The target was an Hpt domain-containing protein from Gammaproteobacteria.

Target sequence: MNNIDMRALDQLQELIGGDKETLHELIATFLEEGTDIVADMQTALPDSDVDLLRRSAHSLKSSAQDFGAVKLSSLCAALESRCRTEWPDEAAEQVSMVAESFESARDSLSSYLSNNSSE

Starting nanobody, numbered sequentially along the chain: QVKLEESGGGLVQAGGSLRLSCAASERSDDREAMAWFRQAPGAEREFVAVITLFRGTTYYADSVKGRFTISRDNAKVTVYLQMNNLKREDTAVYFCAVSDRGILAILEGVEAYWGQGTQVTVSS

Folding the sequences together gives this model.
Amino acid sequence: MNNIDMRALDQLQELIGGDKETLHELIATFLEEGTDIVADMQTALPDSDVDLLRRSAHSLKSSAQDFGAVKLSSLCAALESRCRTEWPDEAAEQVSMVAESFESARDSLSSYLSNNSSE
Amino acid sequence: QVKLEESGGGLVQAGGSLRLSCAASERSDDREAMAWFRQAPGAEREFVAVITLFRGTTYYADSVKGRFTISRDNAKVTVYLQMNNLKREDTAVYFCAVSDRGILAILEGVEAYWGQGTQVTVSS
């Protein structure tokens, strides 16, 4: 299953003037920020910190959409929506699904970076 | 509608420093990123720096890395651009931008709100 919509990466590259190095830096920035956001989600679980969980889901949803991580973005949107009313009953399971989808997106984007480096 | 007010521009000698400020008219938890762009006479507007409002993650154009620092206040309604070791090529009108979408939307100018700009002039 294709977990990254490569058309989004092509569109991003065009928008930034075709600069491959800039695209790679933005991907790396997304992966670093996303790693921290997933950690924040996990930190929110023991304290049922609904505001931290909602804000984390909102932020990762937006950046995942930009880099073509459609499944990750959809999972974050669902989590954000549930957090707007109250602490989700299955928050730990939803965070686990987000984390797994982020890891899958990270693997695909890291492969993209390796396959397109030095060229 | 959010309104952005830039300040801090002026005339400075090469090697000097300036600090720009951009204040948003209202706070919103849905704001994802704020950025600085600049436009020199006869040139297209170009990206300078961006900061995400939730995590504070920053990204810089190559031409300013190591010299410029973008930051935000605790209330996340004001963003600053500290410009050190200024060069003549940094002369431009500097614009603040904000987006409810992430870094990429602001880079593209889609769904971004723009300030009026503040002039920075670097002399020899």

All structures and mutational effects described here were computational predictions, not measurements.

## Variant 1

D29E and E32D in CDR1, with L53F in CDR2, were predicted to be deleterious. In the starting design, the binder's D29 formed a salt bridge with target R54, while its E32 paired with target R55 and hydrogen-bonded to target H58 and S59. Both swaps kept the charge but changed its reach, which may have mattered, although no reliable pose emerged to show this.

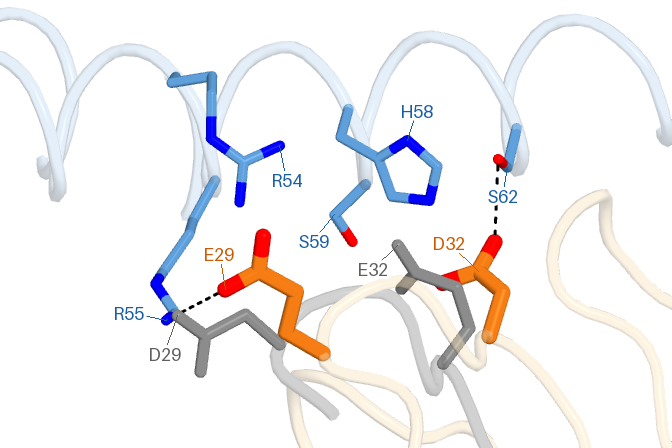
E32D and D29E near target R54, R55, H58 and S59, with old side chains gray, new ones orange and target residues blue. These views use one predicted model apiece and draw its polar contacts as dashes; the text follows the consensus of the predictions, so the two can differ.

## Variant 2

Predicted affinity fell with D29E, R31L, T57N and G102S. In the incumbent, R31 and G102 made backbone hydrogen bonds to target R55 and S62, respectively, and T57 only grazed the target. The variant could not be placed confidently, leaving the cause unresolved.

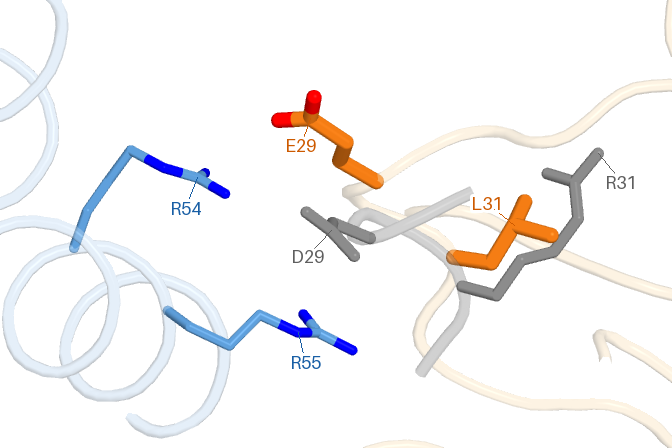
D29E and R31L beside target R54 and R55.

## Variant 3

The CDR1 mutations D30Y, R31D and E32H underperformed in silico. The new Y30 lay against target R54 and H58 but could not reproduce the aspartate's salt bridge to R54. Binder D31 lost the backbone bond to target R55, and H32 made no persistent contact. Removing acids from opposite the target's arginines plausibly contributed.

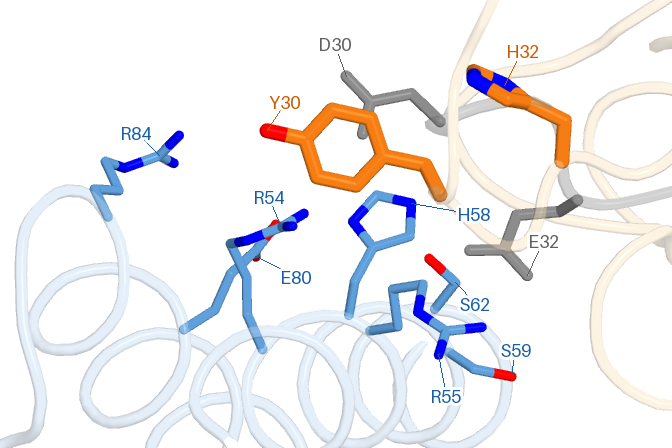
D30Y and E32H with target R54, R55, H58 and S59.

## Variant 4

F54Y, Y59Q and G102D were expected to hurt. The binder's F54 had rested against target L52, R55 and S56, whereas tyrosine contacted target R55 and S59. In CDR2, Q59 also gave up the hydrogen bond to target E25. In CDR3, D102 brought a negative charge close to target D66, a likely source of repulsion.

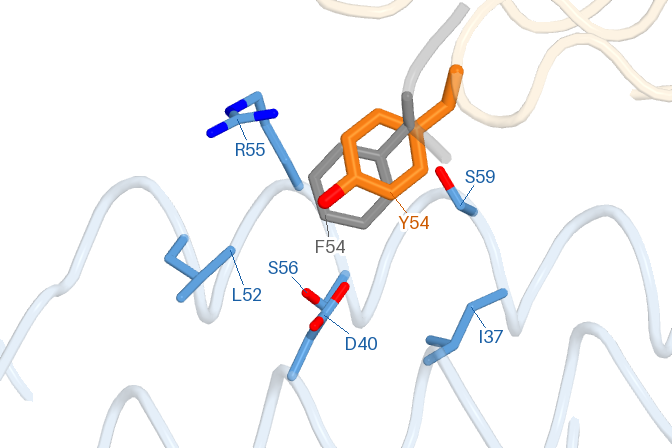
F54Y among target L52, R55, S56 and S59.

## Variant 5

D30W with E32K was predicted to be strongly deleterious. The mutations removed the acids paired with target R54 and R55 and introduced a bulky ring and a positive charge. A mismatch with this basic patch was plausible, but there was no dependable pose to confirm it.

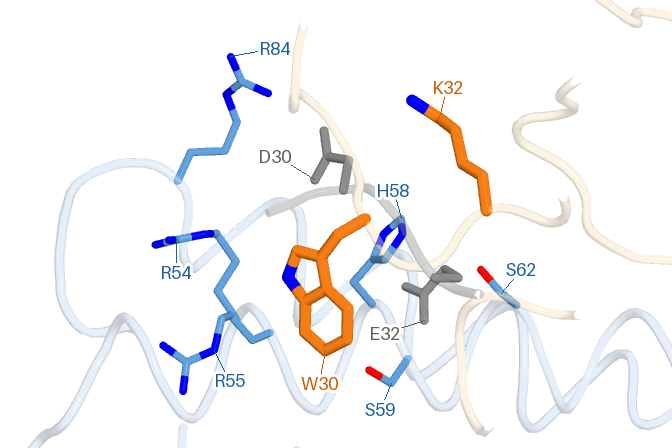
E32K and D30W near target R54, R55 and H58.

## Variant 6

With D29Y and L104G, predicted affinity dropped. Binder Y29 kept the backbone bond to target R55 but replaced the salt bridge to target R54 with packing. In CDR3, L104 had nestled against target L12, D66 and F67, and glycine, lacking a side chain, left this largely hydrophobic site almost empty. Either loss could have been responsible.

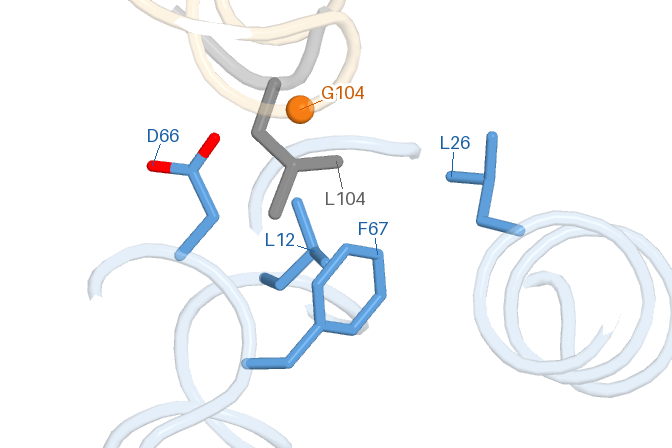
L104G with target L12, L26, D66 and F67.

## Variant 7

The combination of Y59F, D100Y and G102Q underperformed the incumbent in silico. Phenylalanine lacked the hydroxyl available to the binder's Y59 for bonding to target E25, and the CDR3 mutations added bulk near target H58 and S62. The pose was too uncertain to establish any new contacts.

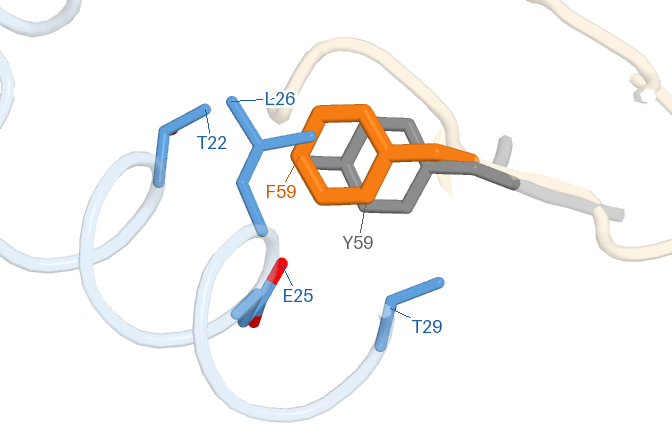
Y59F beside target T22, E25, L26 and T29.

## Variant 8

D29W and T57V were predicted to weaken binding. The tryptophan leaned on target R55, but the salt bridge to target R54 was gone. The valine packed against target E33, while the binder's T52 lost its hydrogen bond to that acid. The added packing apparently did not compensate for the lost polar interactions.

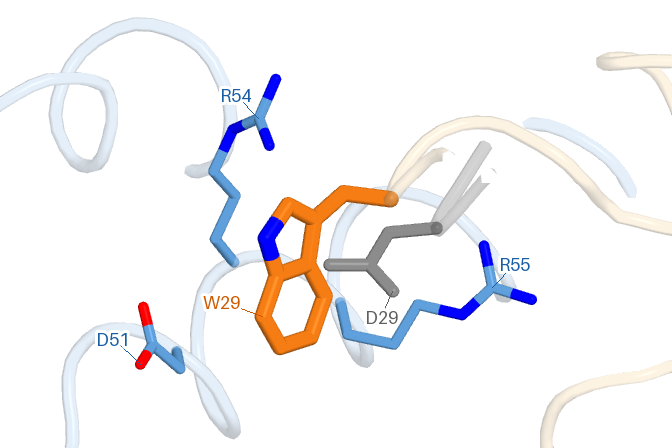
D29W near target D51, R54 and R55.

## Variant 9

R55K and T57S in CDR2, with A105H in CDR3, were predicted to be beneficial. Binder K55 retained the packing against target E33, D36 and I37 and the salt bridge to target D40, though not that to D36. Binder S57 formed a hydrogen bond to target E33, which threonine had only brushed, and H105 remained at the fringe of target D66.

The new bond may have helped, although no mutation was tested alone and the binder's R101 lost its salt bridge to target D66. This variant became the incumbent.

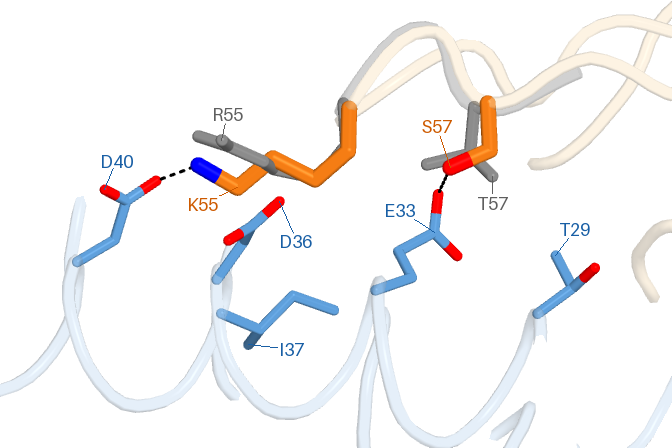
R55K and T57S facing target E33, D36, I37 and D40.

## Variant 10

Predicted affinity fell sharply with D30K, T52Y, F54S and D100Y. Lysine reversed a charge paired with target R54, tyrosine replaced a small residue bonded to target E33, and serine removed the ring seated against target I37, R55, S56 and S59. Without a credible pose, these effects could not be separated.

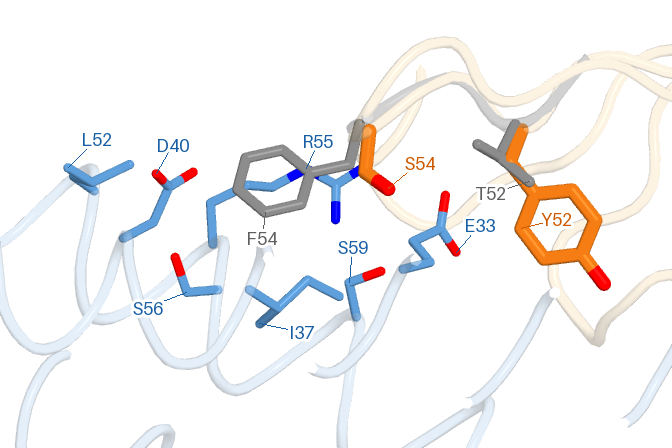
F54S and T52Y near target E33, I37 and R55, with the variant laid onto the earlier design's pose.

## Variant 11

K55R, D100E and R101G were expected to hurt. The restored arginine regained its salt bridge to target D36, so that bridge was not enough to secure an improvement. Binder G101 lost the backbone bond to target S62, E100 only skimmed target H58, and the binder's E32 no longer hydrogen-bonded to that histidine.

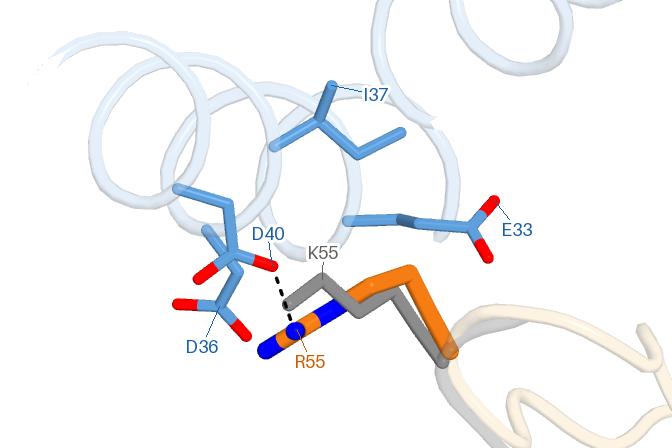
K55R with target E33, D36, I37 and D40.

## Variant 12

F54V, L107N and E108P underperformed by a wide margin in silico. The valine kept none of the phenylalanine's contacts, and N107 took over from binder residue 108 against target L15. Framework residues F37 and F47 now met target L15 and I16, while CDR1 lost its bonds to target R55. This suggested a shifted binder, possibly because the aromatic anchor was missing or proline had reshaped CDR3.

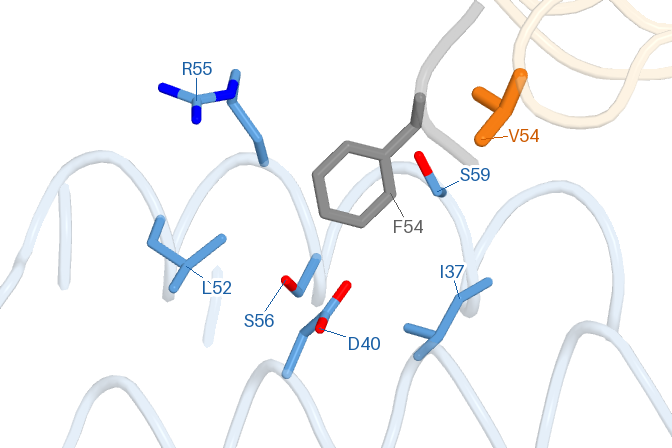
F54V with target I37, R55, S56 and S59.

## Variant 13

L53G, F54L and L107N were predicted to be strongly deleterious. The binder's L53 and L107 had made little or no target contact, which cast suspicion on the loss of the flat F54 ring. Glycine could also have loosened CDR2, and no trustworthy pose was available to distinguish these explanations.

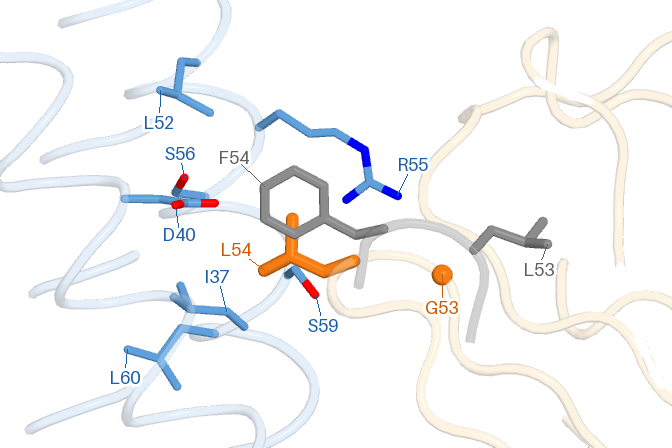
F54L and L53G near target I37, R55 and S56, with the variant laid onto the earlier design's pose.

## Variant 14

E32D, K55R, R101G and H105A caused a large fall in predicted affinity. Binder D32 lost the salt bridge to target R55 and the hydrogen bonds to target H58 and S59, suggesting that aspartate was too short. Binder R55 paired with target D36 and D40 but packed less extensively, while G101 and A105 made little or no contact.

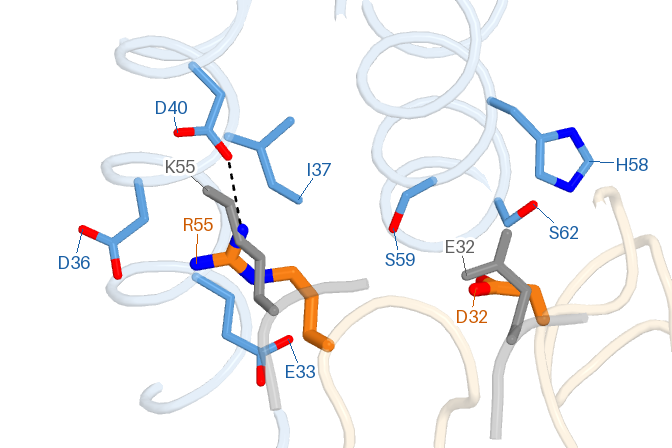
K55R and E32D with target D36, D40, H58 and S59.

## Variant 15

S28N, R31F, T52N and K55R were predicted to be deleterious. Binder position 28 stayed clear of the target, F31 lost the backbone bond to target R55, and N52 failed to replace the threonine's bond to target E33. Although the arginine again reached target D36, the binder's unchanged E32 lost its bonds to target R55 and H58.

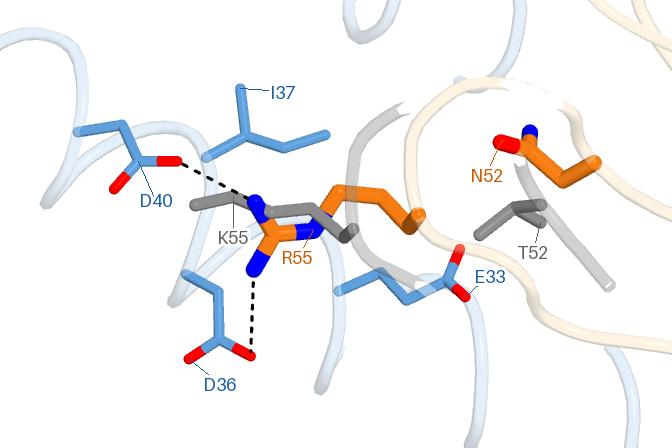
K55R and T52N near target E33, D36, I37 and D40.

## Variant 16

D29F with H105N was expected to hurt substantially. Neither new residue held a contact. The backbone bond from binder position 29 to target R55 disappeared, as did the packing of binder D30 on target H58. Because H105 had been peripheral, disturbance of CDR1 seemed the likelier cause.

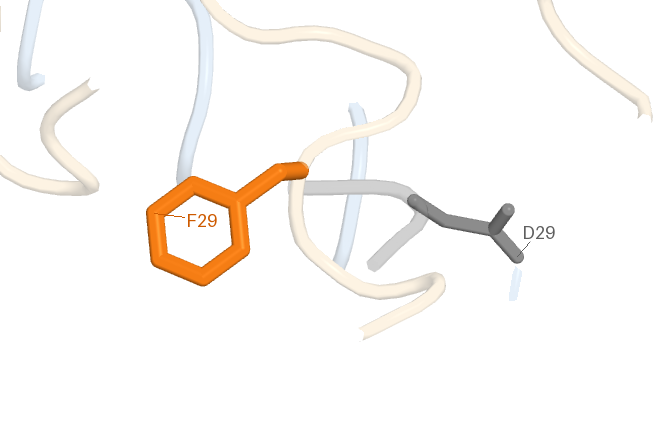
D29F, with the old binder laid onto the new pose and no target residue close enough to be drawn.

## Variant 17

Predicted affinity rose with D100E, L104V, E108K and A112L. Binder V104 packed against target L12, D66 and F67, trading the leucine's contact with target L15 for F67. Binder K108 lay on target L15 as glutamate had, E100 lightly touched target H58 and S62, and L112 made no lasting contact.

Elsewhere, the binder's H105 gained a hydrogen bond to target D66, and its D29 recovered the salt bridge to target R54. A subtle reseating may have explained the gain, which could not be assigned to one mutation. All four were carried into the new incumbent.

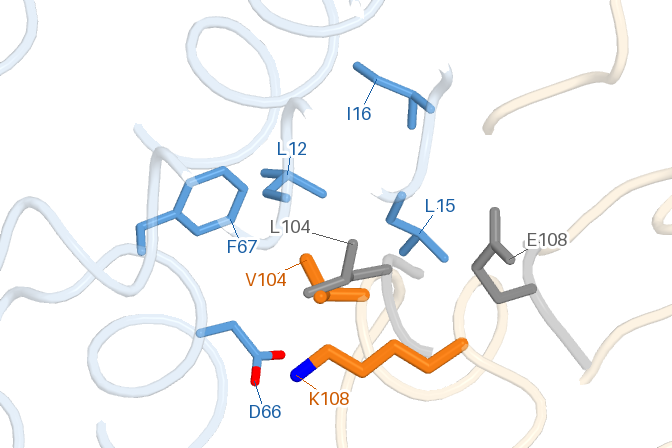
L104V and E108K against target L12, L15, D66 and F67.

## Variant 18

R101G with G102Y outperformed the incumbent in silico. Binder G101 gave up a hydrogen bond to target Q65. Where glycine had made no stable contact, Y102 packed against target E33, S63, D66 and F67 and hydrogen-bonded to E33. The neighboring binder I103 gained a backbone bond to target D66.

The tyrosine probably filled unused space, with its ring supplying packing and its hydroxyl suited to the acid. R101G had previously appeared only in underperforming variants, but it may have given the loop useful flexibility here. Both mutations were retained.

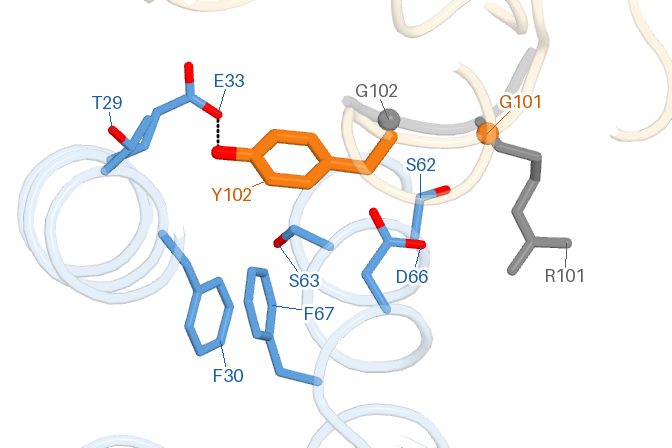
G102Y and R101G with target E33, S63, D66 and F67.

## Final design and target preferences

Variant 18 was the best design overall, far outperforming the start in silico with a confidently modelled interface. It carried R55K, T57S, D100E, R101G, G102Y, L104V, A105H, E108K and A112L.

Final sequence: QVKLEESGGGLVQAGGSLRLSCAASERSDDREAMAWFRQAPGAEREFVAVITLFKGSTYYADSVKGRFTISRDNAKVTVYLQMNNLKREDTAVYFCAVSEGYIVHILKGVELYWGQGTQVTVSS

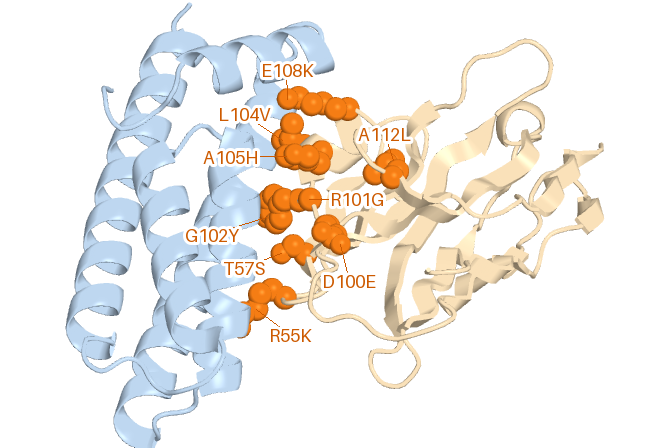
The final complex, with the target pale blue, the binder pale orange and side chains that differ from the start as orange spheres.

The predictions favored an acidic CDR1 opposite target R54, R55 and H58, with aspartate at binder positions 29 and 30 and the longer glutamate at 32. In CDR2, they favored phenylalanine at 54 against target I37, R55, S56 and S59, small hydroxyl residues at 52 and 57 for target E33, and lysine at 55 for target D40. The binder's Y59 and framework K65 covered the area around target E25. In CDR3, the preferred arrangement had tyrosine at 102 spanning target E33 and F67, an aliphatic residue at 104 against target L12 and F67, and hydrogen bonds from residues 103 to 105 to target D66.

Because mutations were always combined, individual preferences remained inferences. The predictions argued against replacing the CDR1 acids with aromatic or basic residues, shortening binder E32, substituting binder F54, removing the side chain at binder position 104, or placing an acid next to target D66.